# Substitutions in a minibinder against an antibiotic biosynthesis monooxygenase

The target was an antibiotic biosynthesis monooxygenase from Gammaproteobacteria, possibly a single domain of the protein. Its site centred on a helical face where charged side chains surround alanine, glycine and tyrosine.

Target sequence: MSQILKNLPVGSYAVIFPSISSGVDEEGHEKMLAELYGRVQEIEGFLGLESAPGSPFKLAVAYFDSLESINTWRQNSKHIAAKEKARSTWLEDWQIRICRIEDIYGK

Starting binder, 82 residues: SKERREELLKAFEKAHEGLLKGNAEKPIAELKEKLRKLSPDYARKVLFAAFRKVKPKVKNEEQESAVYRLLFIMAQDIQSRQ

Co-folded model of the target and the binder:
Amino acid sequence: MSQILKNLPVGSYAVIFPSISSGVDEEGHEKMLAELYGRVQEIEGFLGLESAPGSPFKLAVAYFDSLESINTWRQNSKHIAAKEKARSTWLEDWQIRICRIEDIYGK
Amino acid sequence: SKERREELLKAFEKAHEGLLKGNAEKPIAELKEKLRKLSPDYARKVLFAAFRKVKPKVKNEEQESAVYRLLFIMAQDIQSRQ
């Protein structure tokens, strides 16, 4: 199940990705997301991923140590997405929000 | 140990083949079991070592996609233990 990522440092970045599924080709969509999530594991500066499962609304947050590592990932993911002609098929709506973490507290 | 890393590499290769053939459930479960015997930090190191040995051997986009999907599945399983 979902887990809370541990050991995030203050000053790291959260890339917040809300999306609404179109309902078309969910199997292909899930395979593409799994591939992208595997590829992000190689990005230097990637710190982890948290997501809440859901349909049609889905929310994922990827964490990075810098804007530079986010940009590296953005370039890699744009190439893959264009190759798969993916987003207009799978997503009815979506946003990316890039935030810097100013404080962390909890258990 | 070197023997344990070789065992994990073989299990990784079997799971990768399973994804390609549509018969991944058992080999993925077996790979998870082997990695769960290791601390999360060491499991991640061994996982990435196996990935780095398999990734250069992939011959087409299907094999490449599958090895990345496998990396995600295993990395996510390790993360869930922390």

The binder initially laid helix 4 along target residues K31 to E42, with support from helix 3, and also reached target L5, L49 and K83. All structures and outcomes were computed rather than measured. Each variant was made from the best design so far, termed the incumbent.

## E61K + Q82E

Binder E61 formed a salt bridge with target K83, while the terminal Q82 grazed target K6. Per the model, E61K + Q82E probably lowered affinity sharply. No reliable pose emerged. Repulsion between binder K61 and target K83 was a plausible cause, although the substitutions were not separated.

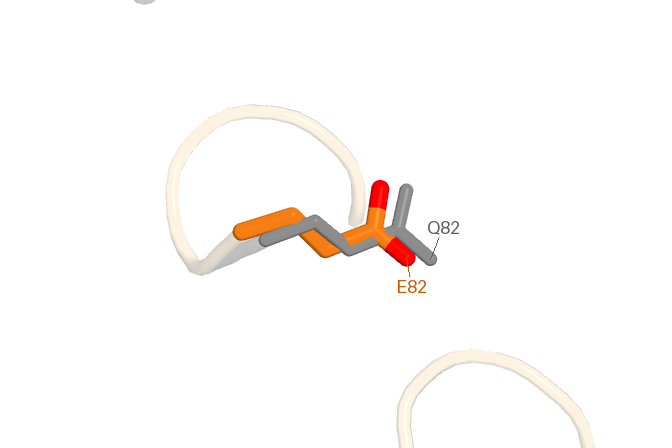
Q82E on the earlier pose, with the old side chain gray and the new one orange; target residues, elsewhere blue, are too distant to appear. In every panel, a dashed line is a polar contact in that particular model; the text goes by what most predictions agree on, which may be fewer bonds.

## E64W + A75D

Binder E64 paired with target R39, and A75 rested against target Q41. Introducing E64W + A75D greatly reduced predicted affinity. The complex could not be modelled confidently, perhaps because a charge pair was lost or a carboxylate was forced into a close contact.

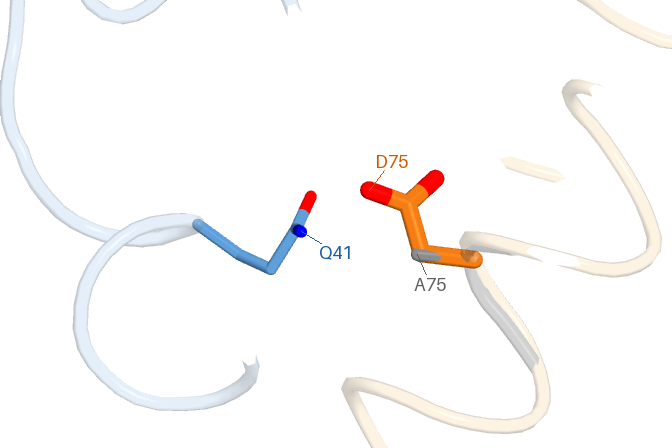
A75D on the earlier pose, beside target Q41.

## Y68K + F72R

In mid-helix 4, binder Y68 lay against target E35, G38, R39 and E42, hydrogen-bonding to the last, while F72 covered target A34 and Y37. With Y68K + F72R in place, the binder was predicted to fall far below the incumbent. Its placement became uncertain. Flexible, charged side chains may have replaced the aromatic packing poorly.

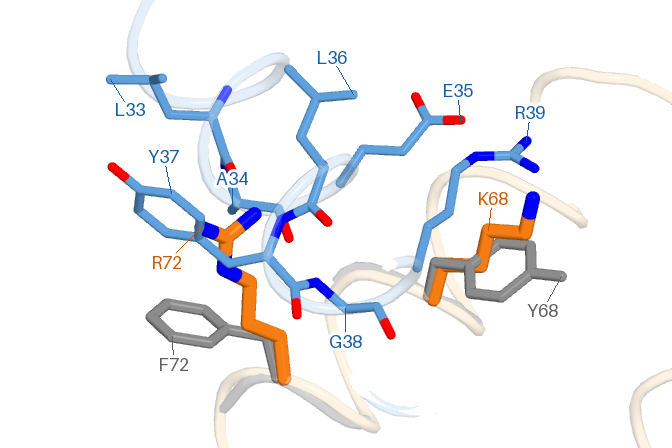
Y68K + F72R on the earlier pose, with target L33 to R39.

## R69M

Binder R69, on helix 4, contacted target K31, A34 and E35. According to the model, R69M probably weakened binding severely. No dependable pose was found, suggesting that a flexible hydrophobic chain could not stand in for arginine here.

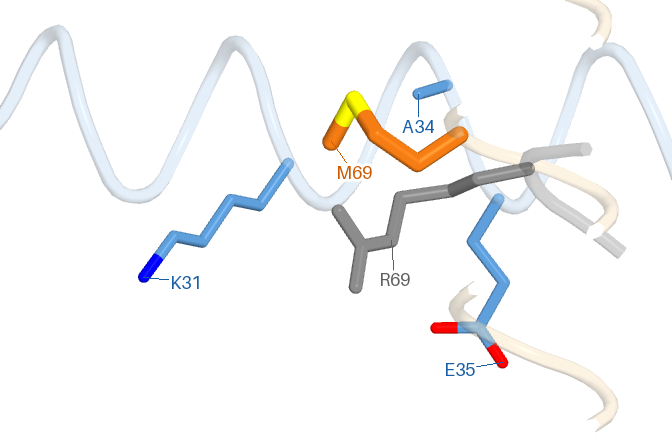
R69M with target K31, A34 and E35.

## Q79K

Near the end of helix 4, binder Q79 touched target L5 and hydrogen-bonded to the backbone of target L49. Introducing Q79K kept predicted affinity about the same, and the incumbent stayed. Lysine retained the L5 contact without the hydrogen bond, which appeared dispensable in this background.

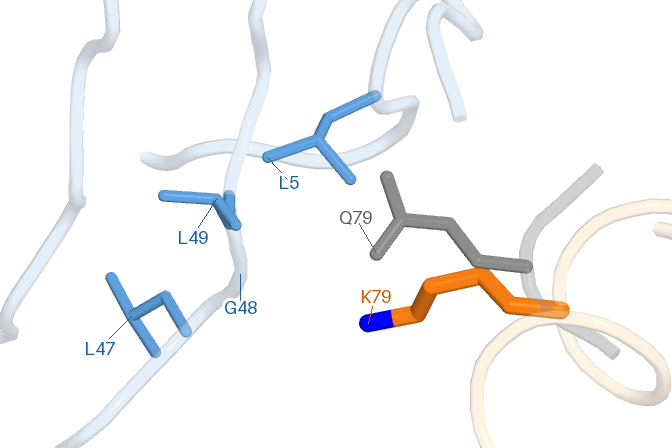
Q79K with target L5 and L47 to L49.

## E61P + E64D

Early in helix 4, binder E61 and E64 formed salt bridges with target K83 and R39, respectively. With E61P + E64D in place, the modelled binder greatly underperformed the incumbent. It lacked a credible pose. Proline may have disturbed the helix, or the shorter aspartate may have reached R39 poorly.

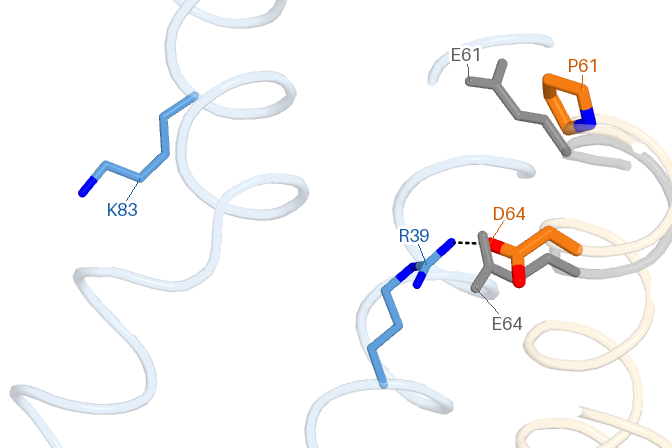
E61P + E64D with target R39 and K83.

## R69T

Threonine replaced binder R69, which lay across target K31, A34 and E35. Per the model, R69T probably caused a large loss of affinity. The binding geometry was unresolved. A short, β-branched residue likely covered less surface and suited the helix less well.

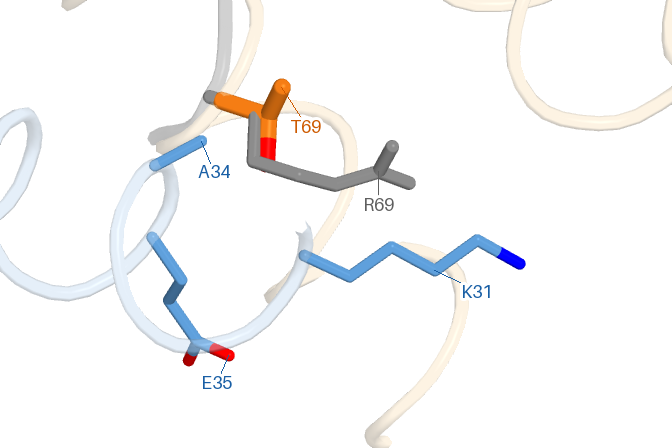
R69T with target K31, A34 and E35.

## R69Y

The same binder arginine, contacting target K31, A34 and E35, was changed to tyrosine. Introducing R69Y raised predicted affinity, and this variant became the incumbent.

Y69 itself packed only against target A34. Elsewhere, binder R36 reached target M1, binder R44 hydrogen-bonded to the backbone of target Q41, and binder F48 gained packing against target E42 as Y68 lost it. Given the methionine and threonine results, the position may favor a large, flat group with polar character, which arginine and tyrosine share. Tyrosine would also avoid placing a positive charge beside target K31.

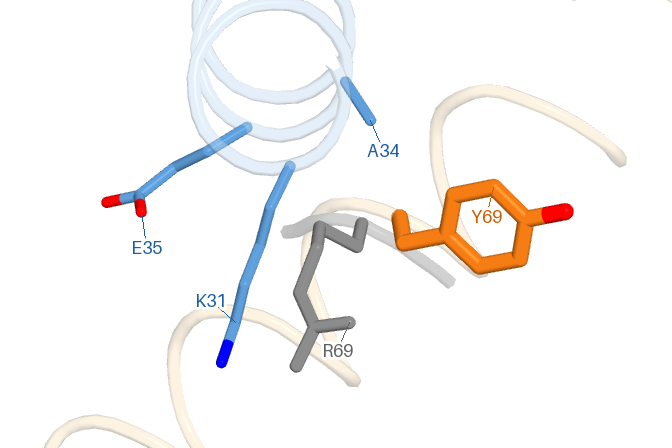
R69Y with target K31, A34 and E35.

## E61F + E64A

Binder E61 still paired with target K83, and E64 with target R39, although E64 also lay near the like-charged target E35. With E61F + E64A in place, the binder was predicted to trail the incumbent badly. No trustworthy pose remained. Removing both acids may have cost more than any relief of repulsion returned.

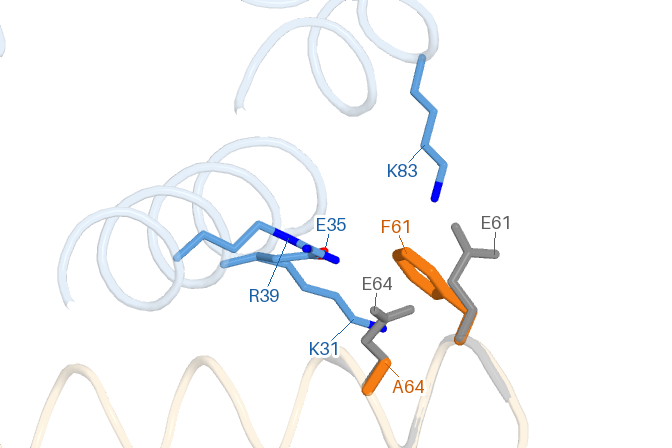
E61F + E64A on the earlier pose, with target K31, E35, R39 and K83.

## R44K + Q79K

Binder R44, on helix 3, hydrogen-bonded to the side chain and backbone of target Q41, while Q79 engaged target L5 and the L49 backbone. The model indicated that R44K + Q79K probably lowered affinity steeply. The binder could not be placed reliably. Lysine's single amino group may have reproduced neither hydrogen-bonding arrangement.

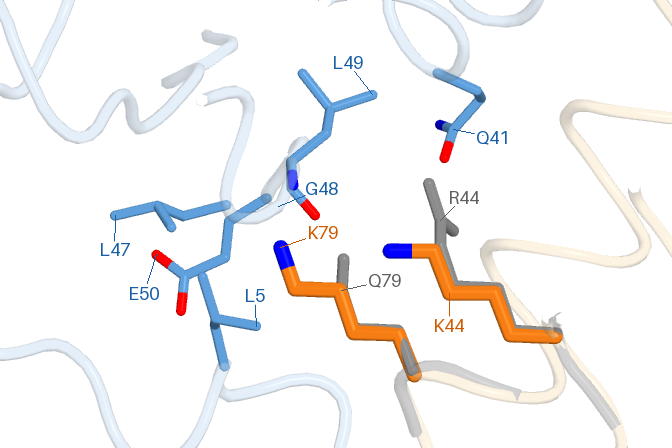
R44K + Q79K on the earlier pose, with target L5, Q41 and L47 to E50.

## Q79K in the R69Y background

Binder Q79, touching target L5 and bonded to the L49 backbone, was now replaced alone. Introducing Q79K greatly lowered predicted affinity. No convincing pose emerged, so this substitution could have sufficed for the preceding loss. Its effect evidently depended on the residue at binder position 69, for reasons the contacts did not reveal.

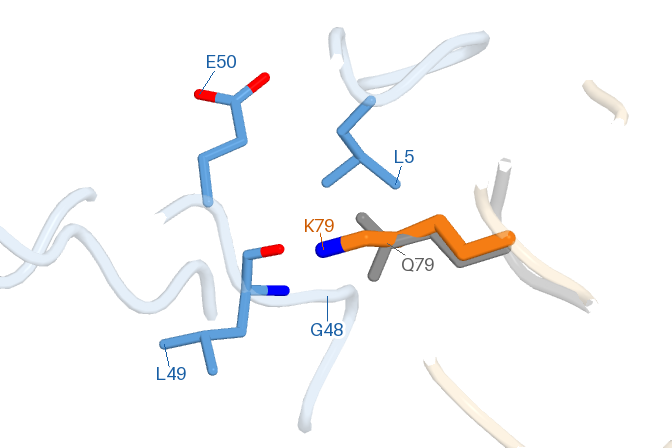
Q79K on the earlier pose, with target L5 and G48 to E50.

## R44M + S65K

Binder R44 hydrogen-bonded to target Q41, and S65 to target E35. With R44M + S65K in place, the modelled binder fell far short of the incumbent.

The pose shifted, leaving M44 brushing target Y37 and K65 brushing target E35. Binder K55 paired with target E42, and binder L71 and A75 met target Y37. However, binder F48 and F51 lost their packing against target E42, as did R36 against target M1. The new contacts apparently could not offset the lost hydrogen bonds and aromatic packing.

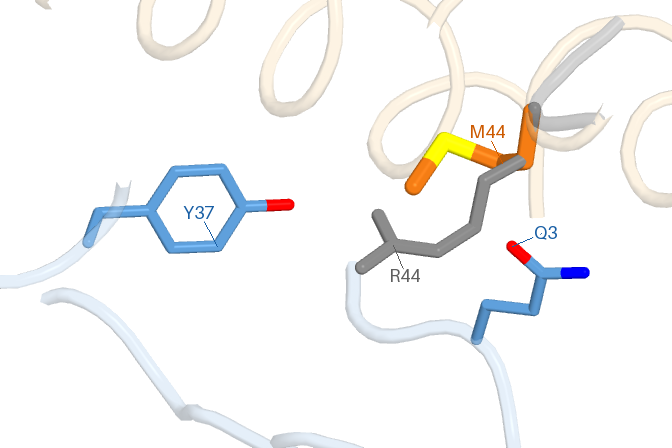
R44M with target Q3 and Y37, the old binder laid onto the new pose.

## K37Q + F72G

Binder K37, on helix 2, made no persistent target contact, whereas F72 lay against target A34, Y37 and L49. Per the model, K37Q + F72G probably boosted affinity. Both substitutions joined R69Y in the new incumbent.

Binder Q37 still had no stable contact, and G72 only skimmed target A34, Y37 and G38. The pose shifted, adding packing of binder E64, Y68 and Y69 against target R39, E42 and K31, respectively. The contacts that binder R36, R44 and F48 had gained with R69Y were lost. Removing the ring may have let the helices settle together differently, but neither substitution was tested alone.

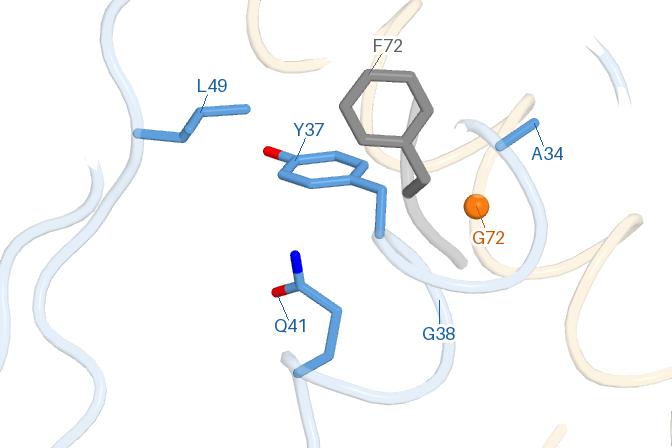
F72G with target A34, Y37, G38, Q41 and L49.

## Y68D + G72N

Binder Y68 packed against target R39 and E42 and hydrogen-bonded to E42, while G72 lightly touched target A34, Y37 and G38. Introducing Y68D + G72N cut predicted affinity drastically. The pose became indeterminate. Aspartate may have been repelled by target E42, or asparagine may have crowded the helices.

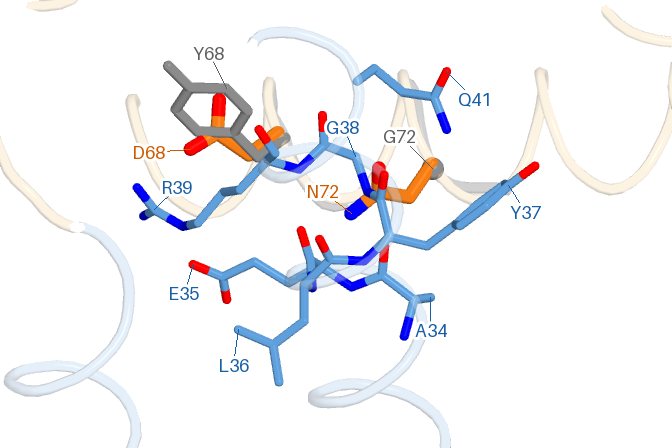
Y68D + G72N on the earlier pose, with target A34 to R39 and Q41.

## G72L + Q76S

Binder G72 grazed target A34, Y37 and G38, and Q76, a turn further along, leaned on target Y37. With G72L + Q76S in place, the binder was predicted to underperform the incumbent by a wide margin. No reliable complex was obtained. Leucine may not have fitted the shifted pose, and serine may have left Y37 uncovered.

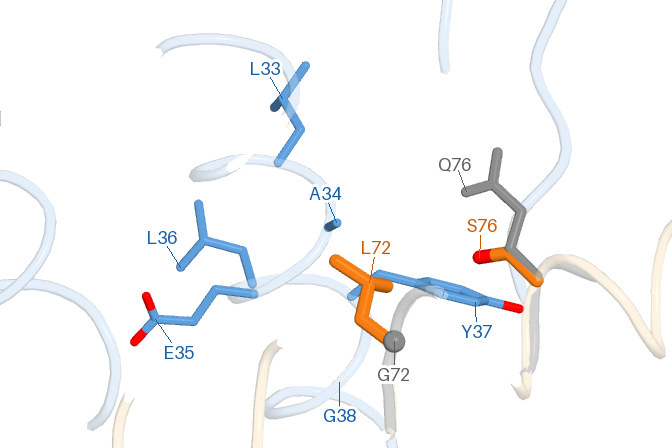
G72L + Q76S on the earlier pose, with target L33 to G38.

## Y68K

Binder Y68, lying against target R39 and E42 and hydrogen-bonded to the latter, was substituted alone. According to the model, Y68K probably reduced affinity greatly.

K68 formed a salt bridge with target E42 and still contacted target R39, bringing like charges together. Binder K55 also paired with E42, while binder E61 lost target K83. Two new salt bridges apparently could not compensate, suggesting that a neutral aromatic residue better suited this patch of opposite charges.

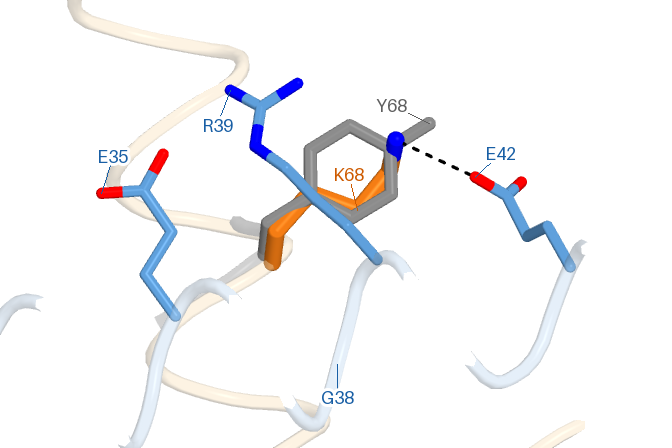
Y68K with target E35, G38, R39 and E42.

## E64K + S80K

Binder E64 packed and formed a salt bridge with target R39, while S80 scarcely reached target M1 and Q3. Introducing E64K + S80K left predicted affinity roughly unchanged, and the incumbent was retained.

K64 sat near the like-charged target R39, K80 grazed target Q3, and the bridge from binder E61 to target K83 disappeared. Binder K55 gained packing and a salt bridge with target E42, which may have balanced these costs.

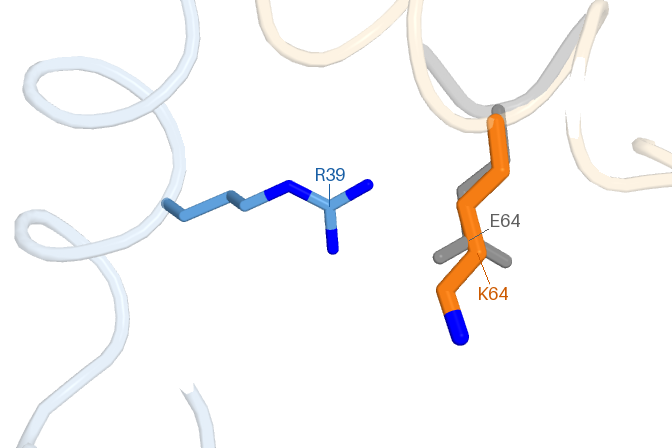
E64K with target R39.

## S80Y

Binder S80, at the end of helix 4, made only glancing contact with target M1 and Q3. With S80Y in place, the modelled binder approximately matched the incumbent and did not replace it. Y80 packed against target Q3, while binder E61 lost its bridge to target K83. Extra contact with this peripheral loop seemed to bring little net benefit.

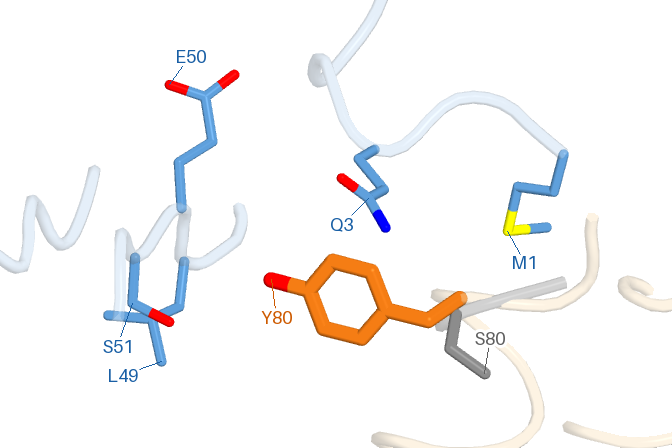
S80Y with target M1, Q3 and L49 to S51.

## K37Q + R69Y + F72G

The best design overall carried K37Q + R69Y + F72G. It had a confidently modelled interface and was predicted to bind far better than the starting design.

Final sequence: SKERREELLKAFEKAHEGLLKGNAEKPIAELKEKLRQLSPDYARKVLFAAFRKVKPKVKNEEQESAVYYLLGIMAQDIQSRQ

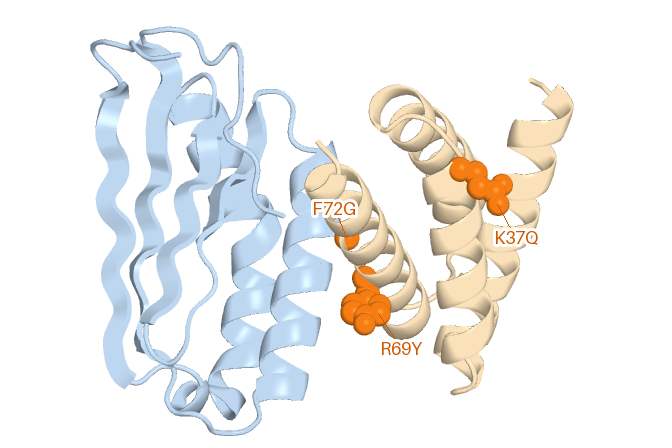
The final complex, with the target pale blue, the binder pale orange and the side chains that differ from the start as orange spheres.

The predictions favored a binder helix with tyrosines at 68 and 69, the first spanning target R39 and E42 and the second covering target K31 and A34. Single substitutions argued against lysine at 68 and against methionine or threonine at 69. Glycine at 72, facing target A34, Y37 and G38, was favored together with K37Q. Arginine, asparagine and leucine at 72 fared poorly, but each came with a second substitution.

Around this centre, the favored binder kept hydrogen-bonding residues: R44 for target Q41, S65 for target E35, and Q79 for target Y37 and the L49 backbone. Lysine at 79 was strongly disfavored after R69Y. Binder F48, F51, L71, A75 and Q76 supplied further packing, although their individual contributions were not isolated. Acids at 61 and 64, opposite target K83 and R39, were the safer choice, yet their salt bridges were not always required. Overall, the predictions favored preserving aromatic packing and hydrogen bonds along the target helix and avoiding new charges in the middle of the interface.